Mutating a nanobody against an Acetobacter ABM domain protein

Target, an ABM domain-containing protein from Acetobacter: MSKIEVVAIVKVKPGKEAEAAAAMKACVEPSRAESTNHGYTPHRDLDNPDTLIFIERWDSREALQAHMETPHFRKMAAILEPLLAAPLSVHILQPL

Starting nanobody (VHH): QVQLQESGGGLVMTGGSLRLSCAVSGRTFSIKSLAWFRQAPGKEREFVSGMNPKGGNTYSADSVKDRFTISRDKTKNTVYLQMNSLKPEDTAVYYCAAEETIFGMFVINDWLYKYWGQGTQVTVSS

This is the structural model for those sequences.
């Protein structure tokens, strides 16, 4: 089974990007500590300051689902929810 | 365990309205996201509208924005999709979905939802 790559797009309300980024950064170390994780890095879209993006690598879809049940993810999600301008978009990828 | 049961689908003329219902039962206190998805023949299942049952925040896909409204009756544990100004492209099987892991966040990707209803057919004719 191939590992999966994930792009998670987090669009936030104007003026909320710094607060969202802080919450996303706080989730990095605990997420990278998960045995199924092979990369977990928040990014800012340089052309769209209200768009933040996680680039992630996991063993499987099930690993990603389990990650979303962790206390560190749930803490980040609770902070992000009121900051979102749009639903979270999660893309599961394999190299061509 | 959460159980979802859709109802209210049927045949409707272009420009008409329908209200879909989704009865939610079981361990409803754990639900963090509720959403409607739809799947037309030959197409992938797509997000229609979602809500945070705790906070009341809602979001709808651009294709149905201003025409479809998600709502909830807390006393009946029922989620509704009010569909107005229906078009033939709205023809699809409509599914209610629920998820308990993402607190307060709406997700457009169907694979992230753990609980699904059986679906209800909506057919919009010319």
């Amino acid at each position: 089974m191939s590992k999966i790559e994930v792009v998670a797009i987090v669009k936030v309300k104007p003026g909320k990007e710094a607060e969202a980024a802080a919450a996303m950064k706080a989730c990095v170390e605990p997420s990278r500590a998960e045995s199924t994780n092979h990369g977990y890095t928040p990014h800012r879209d340089l052309d769209n300051p209200d768009t933040l993006i996680f680039i992630e690598r996991w063993d499987s879809r099930e690993a990603l689902q389990a990650h979303m049940e962790t206390p560190h993810f749930r803490k980040m999600a609770a902070i992000l929810e009121p900051l979102l301008a749009a639903p979270l978009s999660v893309h599961i990828l394999q190299p061509l | 365990q959460v159980q979802l049961q859709e109802s209210g689908g049927g045949l409707v003329m272009t420009g008409g309205s329908l209200r879909l219902s989704c009865a939610v039962s079981g361990r409803t206190f754990s639900i963090k996201s509720l959403a409607w998805f739809r799947q037309a023949p030959g197409k992938e299942r797509e997000f229609v509208s979602g809500m945070n049952p705790k906070g009341g925040n809602t979001y709808s896909a651009d294709s149905v924005k201003d025409r479809f409204t998600i709502s909830r009756d807390k006393t009946k544990n029922t989620v509704y999709l009010q569909m107005n100004s229906l078009k033939p492209e709205d023809t699809a099987v409509y599914y209610c979905a629920a998820e308990e892991t993402i607190f307060g966040m709406f997700v457009i990707n169907d694979w992230l939802y753990k609980y699904w209803g059986q679906g209800t057919q909506v057919t919009v004719s010319s």

The site on the target spanned helical residues from Arg61 to Pro82, a loop from Leu84 to Leu88, and a strand carrying Ser89, Val90 and Ile92, with Lys13 nearby. Numbering is sequential along each chain, with no antibody scheme applied, and all mutations were in the nanobody. Nothing here was measured: structures and binding effects alike are computational predictions. The starting nanobody, which had no reliably modelled binding position, served as the current lead.

Trial 1 changed Asn57 to Ser and Tyr59 to Asp in CDR2, and the variant was predicted to bind worse. It gave up an aromatic ring and added a negative charge, but with neither design placed reliably, contacts could not explain the drop.

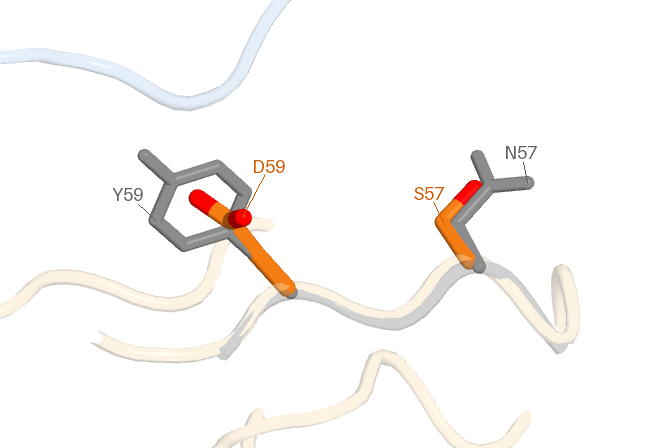
Asn57 to Ser and Tyr59 to Asp, the old binder overlaid on the new pose, in the close-up colours of gray for old side chains, orange for new and blue for target residues (none near enough here). Throughout, dashed lines are the polar contacts of just the one model drawn; only those that persist from model to model count as bonds in the text.

Trial 2, Asn109 to Asp in CDR3, left expected affinity about the same. The model did place Asp109 against the target's Val90, hydrogen-bonded to its backbone. A carboxylate can accept such a bond, but this brought no advantage, and the mutation was not kept.

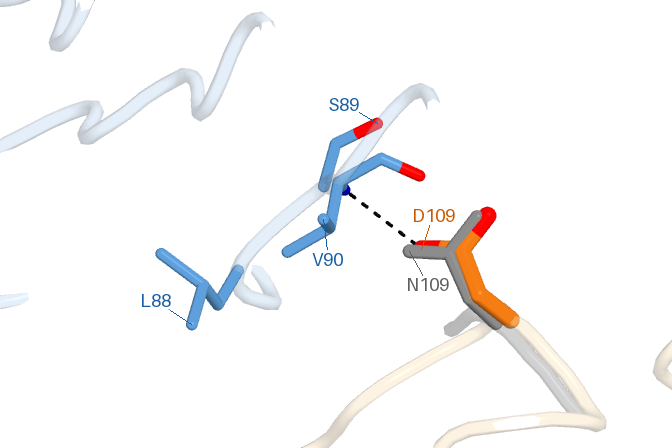
Asn109 to Asp, with target Leu88, Ser89 and Val90.

Trial 3 paired Asn52 to Phe with Phe103 to Thr, and predicted binding hardly moved. Phe52 lay against the target's Glu81, while Thr103 touched Arg74 and hydrogen-bonded to it. The start offered no dependable contacts for comparison, and it remained the current lead.

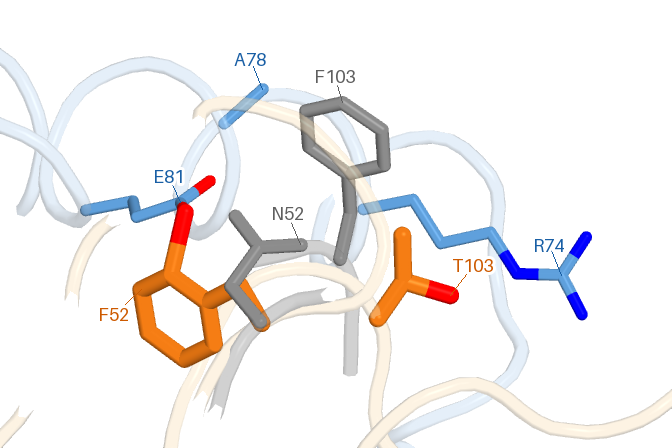
Phe103 to Thr and Asn52 to Phe, with target Arg74, Ala78 and Glu81.

In trial 4, Asn57 to Arg made no real difference to expected affinity. The long, positively charged side chain was not enough to settle the nanobody on the target, and it was set aside.

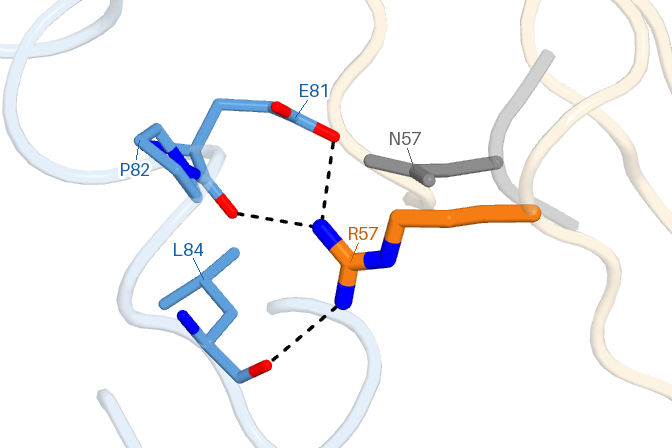
Asn57 to Arg, with target Glu81, Pro82 and Leu84.

Trial 5 combined Ile102 to Val with Leu112 to Asp and was expected to reduce affinity. Both mutations removed hydrophobic surface from CDR3, though the binding position stayed too uncertain to tie the loss to any contact.

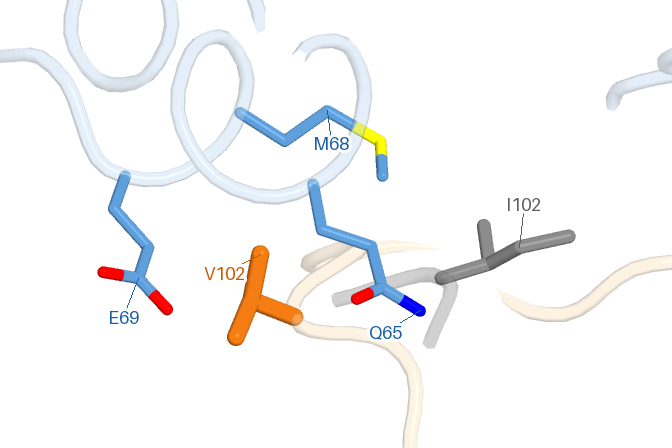
Ile102 to Val, the old binder overlaid on the new pose, with target Gln65, Met68 and Glu69.

With Ile108 to Ser and Asn109 to His, trial 6 was predicted to bind worse. One side chain became small and polar and its neighbour gained a ring, but no trustworthy complex showed which mattered.

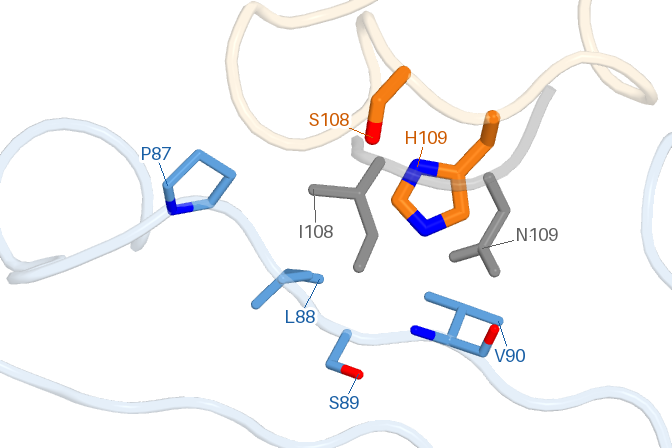
Asn109 to His and Ile108 to Ser, with target Pro87, Leu88, Ser89 and Val90.

Trial 7 brought together Asn52 to Asp, Phe103 to Tyr, Phe106 to Ile and Asn109 to Thr, a set expected to reduce affinity. The placement was again unresolved, leaving no basis for blaming one mutation.

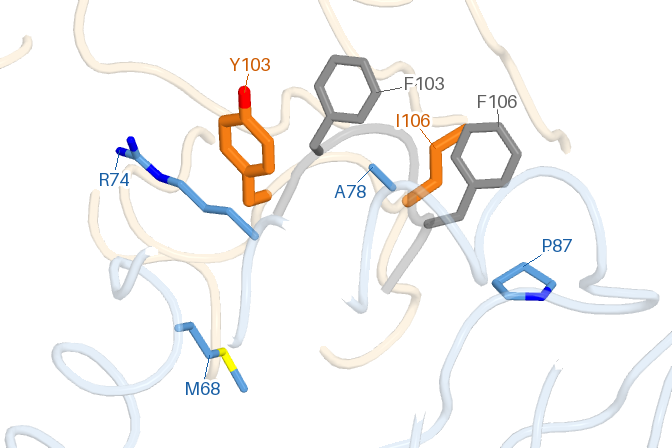
Phe103 to Tyr and Phe106 to Ile, with target Met68, Arg74, Ala78 and Pro87.

Trial 8 changed Phe106 to Glu, and the prediction was for worse binding. A charge may have been unwelcome in this hydrophobic stretch of CDR3, although there were no reliable contacts to support that reading.

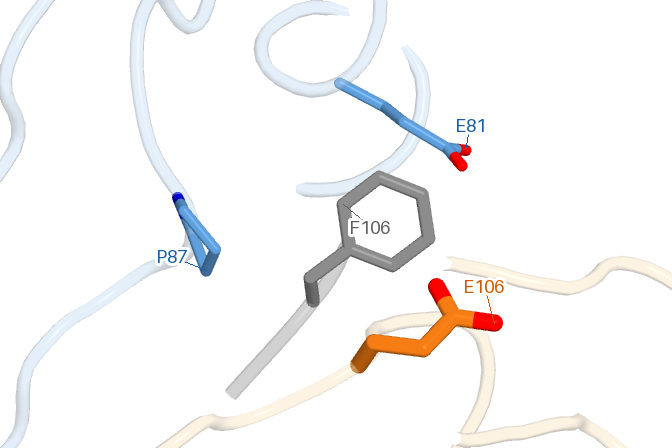
Phe106 to Glu, with target Glu81 and Pro87.

Trial 9 combined Asn57 to Arg, Phe103 to Leu, Met105 to Ile and Phe106 to Val. It was predicted to bind far better and became the current lead. The nanobody now had a defined position. Arg57 formed a salt bridge with the target's Glu81 and leaned on Pro82, despite the like charge of Lys13 nearby. Leu103 rested on Arg74, and Ile105 nestled among Ala77, Glu81, Leu84 and Leu88. Val106 met Pro87 and made a backbone-to-backbone hydrogen bond with Leu88.

Compact aliphatic side chains plausibly let CDR3 fit between the target's helix and loop, close enough for the backbones to pair. Arg57 alone had changed little in trial 4, so the gain apparently needed at least part of the CDR3 change.

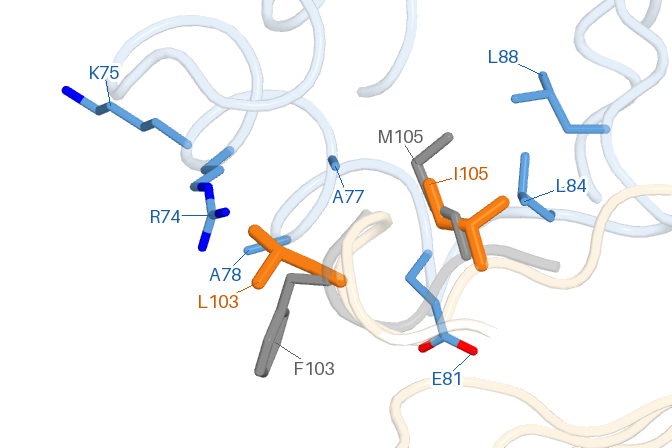
Met105 to Ile and Phe103 to Leu, with target Arg74, Ala77, Ala78, Glu81, Leu84 and Leu88.

Trial 10, Thr101 to Leu with Asn109 to Thr, was expected to reduce affinity. Thr101 had only grazed the target's Met68, Glu69 and Arg74, whereas Leu101 pressed against Gln65 and Glu69. Thr109 preserved the contact and backbone hydrogen bond with Val90. Elsewhere, the nanobody's Ile102 reached Phe73, and its Trp111 traded Val90 for Arg61. Leucine's polar surroundings or the shifted tryptophan may have been costly, but the mutations could not be separated.

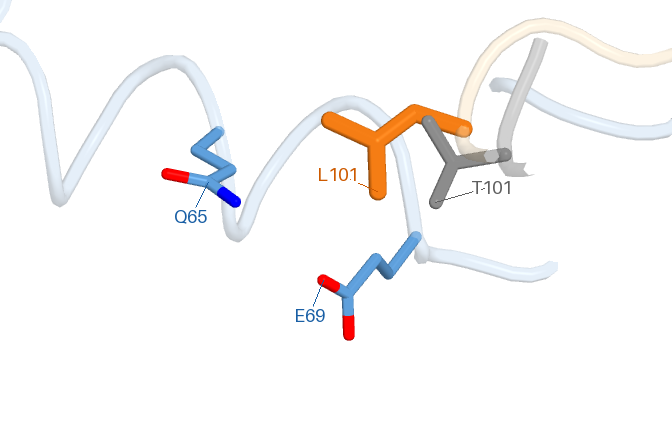
Thr101 to Leu, with target Gln65 and Glu69.

In trial 11, Ile105 to Leu and Trp111 to Ser gave a design predicted to bind worse. Leu105 kept the target's Ala77 and Glu81 but lost Leu84 and Leu88. Trp111 had covered Val90 and Ile92, while serine just brushed Arg61 and Ile92, and the nanobody's Leu112 came off Met68. Both positions surrendered hydrophobic contact, a likely cause.

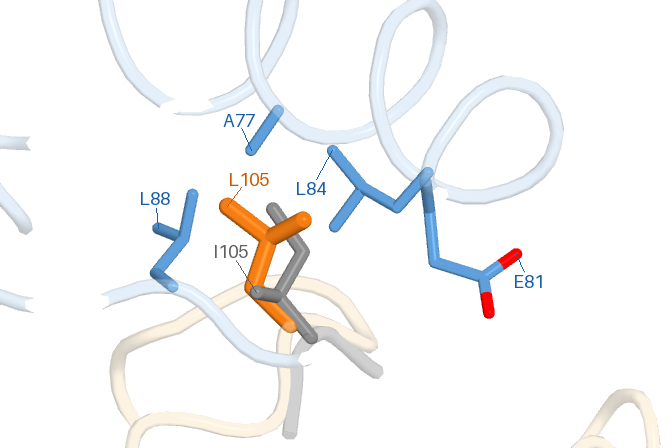
Ile105 to Leu, with target Ala77, Glu81, Leu84 and Leu88.

Trial 12 changed Glu100 to Thr, which was expected to enhance affinity and was carried into the current lead. Neither side chain made lasting contact with the target. However, the neighbouring Thr101 gained contact with the target's Met68, and Ile102 with Phe73. The effect was probably indirect, perhaps through the shape of CDR3 or the removal of a negative charge.

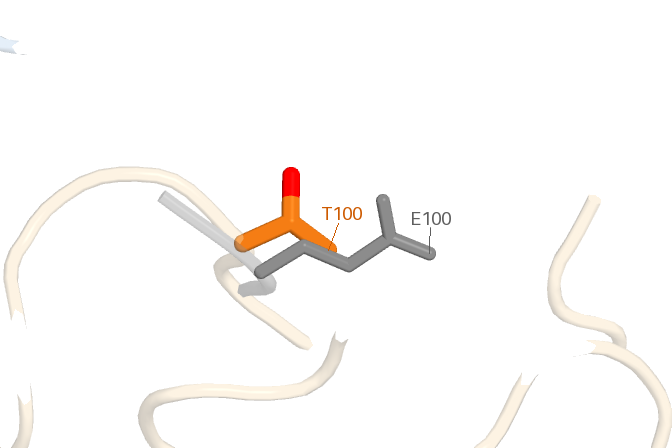
Glu100 to Thr, with no target residue near enough to draw.

For trial 13, Val107 to Trp came with Ile108 to Asn. The pair was predicted to bind better, and both joined the current lead. Valine had touched the target's Leu88, and the larger tryptophan extended to Val90 as well. Asn108 retained isoleucine's backbone bond to Leu88 and contact with Ser89, while adding a hydrogen bond to that serine. A ring over nonpolar residues and an amide beside a hydroxyl both made chemical sense, though neither was tried alone. Meanwhile, the nanobody's Thr101 lost Met68 and its Ile105 lost Leu84.

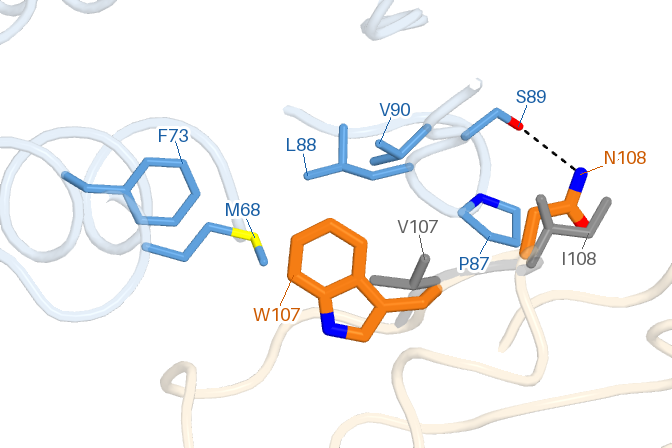
Ile108 to Asn and Val107 to Trp, with target Met68, Phe73, Pro87, Leu88, Ser89 and Val90.

Trial 14 paired Tyr59 to Val with Asn109 to Thr and was expected to reduce affinity sharply. Tyrosine had stretched along the target's Leu84, Ala85, Ala86 and Pro87, but valine reached only Pro87. Thr109 lost the hydrogen bond to Val90 and scarcely met that residue. The nanobody's Val106 also let go of Pro87 and Leu88, and its Thr101 lost a backbone bond to Arg74. Since Thr109 had held its bond in trial 10, the missing ring may have loosened the wider interface, though this was not isolated.

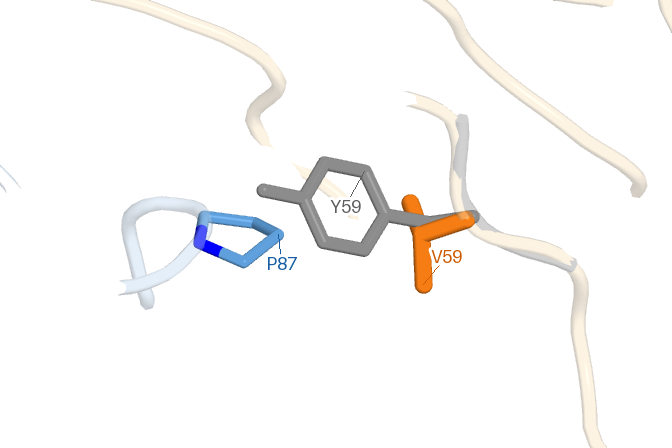
Tyr59 to Val, the old binder overlaid on the new pose, with target Pro87.

Trial 15 made Trp111 to Ser by itself, and worse binding was predicted. As before, contact with the target's Val90 and Ile92 gave way to glancing approaches to Arg61 and Ile92. The nanobody's Tyr59 also lost Leu84, Asn109 lost its packing against Val90, and Leu112 lost Met68. The large ring seemed both to cover the hydrophobic strand and to steady other contacts.

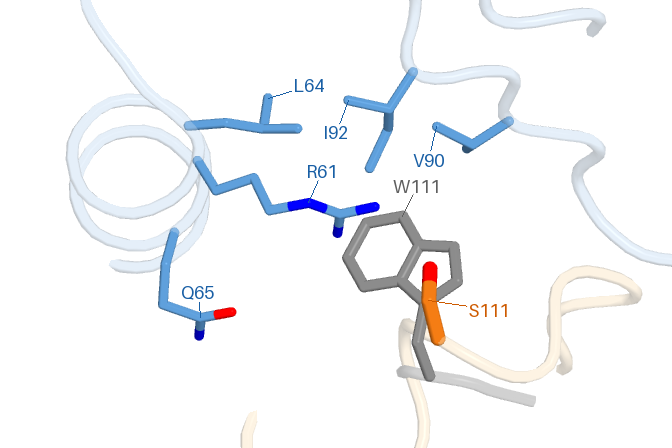
Trp111 to Ser, with target Arg61, Leu64, Gln65, Val90 and Ile92.

Asn109 to Val, in trial 16, was expected to reduce affinity. Valine still touched the target's Val90, but its side chain could not hydrogen-bond to the backbone there. The nanobody's Trp111 moved off Val90 toward Leu64 and Gln65, and Trp107 picked up Met68. Those new contacts apparently did not repay the lost polar anchor.

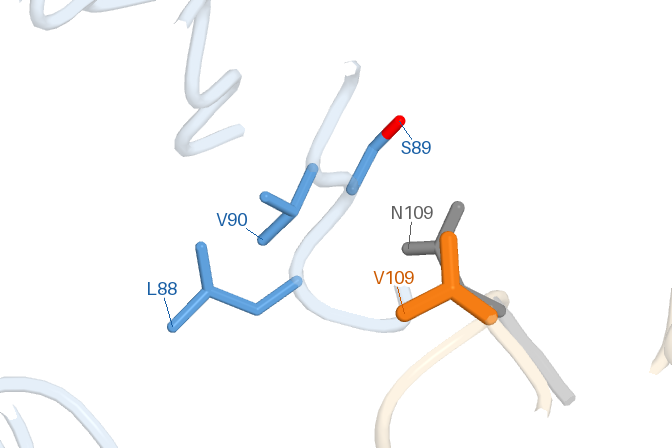
Asn109 to Val, with target Leu88, Ser89 and Val90.

Trial 17 combined Asn52 to Ser, Tyr59 to Val, Ile105 to Asn and Asn109 to Trp, and was predicted to bind far worse. The variant could no longer be placed with confidence. In the current lead, Asn52 had hydrogen-bonded to the target's Glu81, Tyr59 had covered the loop, Ile105 had sat by Ala77, Glu81 and Leu88, and Asn109 had bonded to Val90. Disturbing them all together was probably too much.

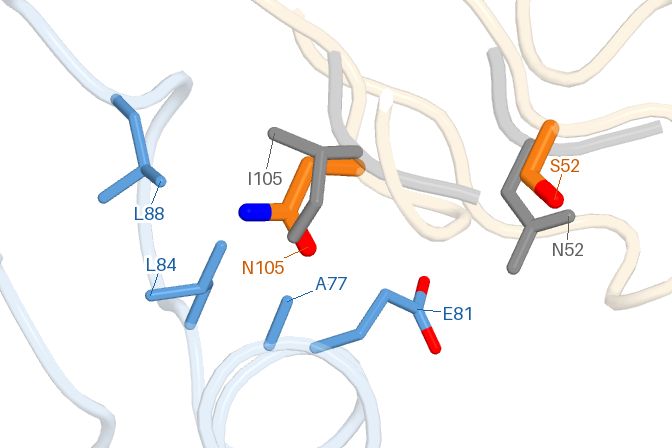
Ile105 to Asn and Asn52 to Ser, the variant overlaid on the earlier pose, with target Ala77, Glu81, Leu84 and Leu88.

In trial 18, Ile102 to Thr, Gly104 to Tyr, Ile105 to Thr and Leu112 to Phe were expected to reduce affinity greatly. Thr102 abandoned the target's Met68 and Phe73 and only skimmed Arg74. Tyr104 lay on Ala77 and Ala78, where glycine had merely grazed Glu81. Thr105 touched Ala77, Leu84 and Leu88, with backbone hydrogen bonds to Glu81 and Leu88, and Phe112 kept leucine's contacts with Met68 and Val90.

Elsewhere, the nanobody's Trp107 gained Pro87 and Trp111 gained Arg61, but Phe47 lost Pro87, Asn52 its bond to Glu81, and Arg57 its contact with Pro82. The new contacts seemed to come at the cost of the overall fit.

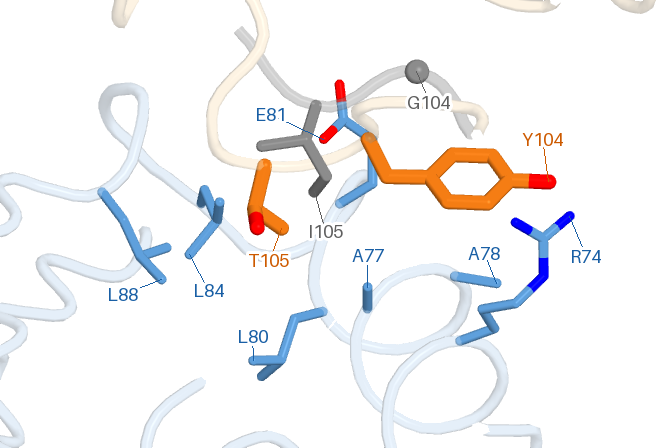
Ile105 to Thr and Gly104 to Tyr, with target Arg74, Ala77, Ala78, Glu81, Leu84 and Leu88.

Trial 19 changed Tyr59 to Leu, Ile102 to Leu, Leu103 to His and Gly104 to Tyr, and the design was predicted to bind far worse. No dependable binding position remained. Leu103 and Gly104 had been peripheral near the target's Glu81, whereas Tyr59 had spanned Leu84 to Pro87 and Ile102 had met Met68 and Phe73. Altered packing or the loss of glycine's flexibility could have been responsible.

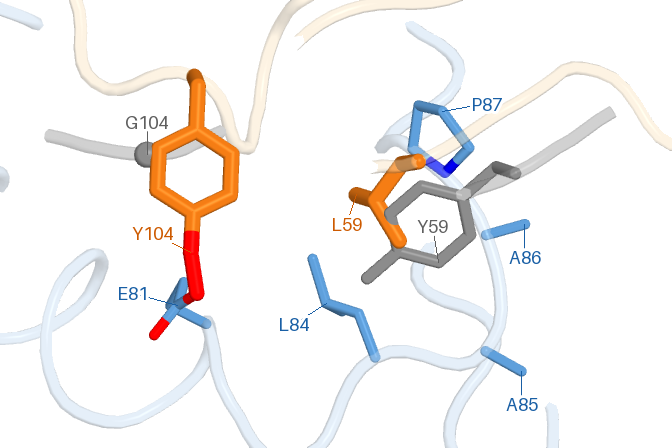
Tyr59 to Leu and Gly104 to Tyr, with target Glu81, Leu84, Ala85, Ala86 and Pro87.

The best design overall came from trial 13 and carried Asn57 to Arg, Glu100 to Thr, Phe103 to Leu, Met105 to Ile, Phe106 to Val, Val107 to Trp and Ile108 to Asn. It was predicted to bind far better than the start, with moderate confidence in its modelled interface.

Final nanobody: QVQLQESGGGLVMTGGSLRLSCAVSGRTFSIKSLAWFRQAPGKEREFVSGMNPKGGRTYSADSVKDRFTISRDKTKNTVYLQMNSLKPEDTAVYYCAAETTILGIVWNNDWLYKYWGQGTQVTVSS

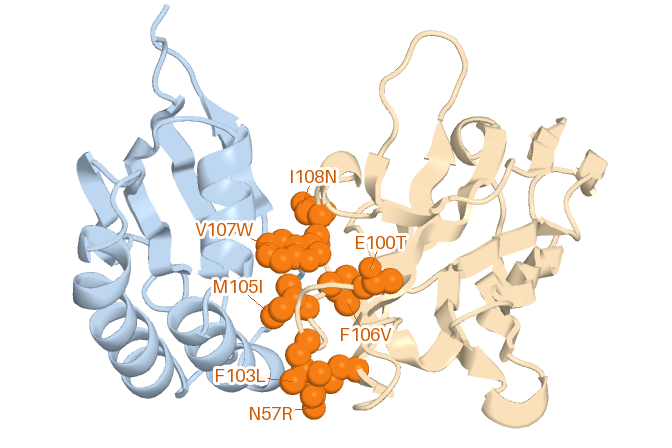
The whole final complex, with the target pale blue, the binder pale orange and side chains that differ from the start as orange spheres.

For this target, the predictions favored a CDR3 running along Leu88 to Val90, held by backbone bonds from the nanobody's Val106 and Asn108 and by hydrogen-bonding side chains at 108 and 109. Around it they favored nonpolar cover: Trp107 over the target's Leu88 and Val90, Trp111 over Val90 and Ile92, Leu112 against Met68 and Val90, Ile102 against Met68 and Phe73, and Ile105 between Ala77 and Leu88. Outside CDR3, the preferred arrangement put Tyr59 along the target's Leu84 to Pro87 loop, framework Phe47 on Pro87, and polar Asn52 and positive Arg57 at Glu81.

The clearest things to avoid, judging by single mutations, were serine at 111, valine at 109 and glutamate at 106, while threonine was favored over glutamate at 100. Replacing Tyr59 or Ile102, substituting the isoleucine at 105, or putting tyrosine at 104 also went with weaker predicted binding, but only in combinations, so those warnings are less certain.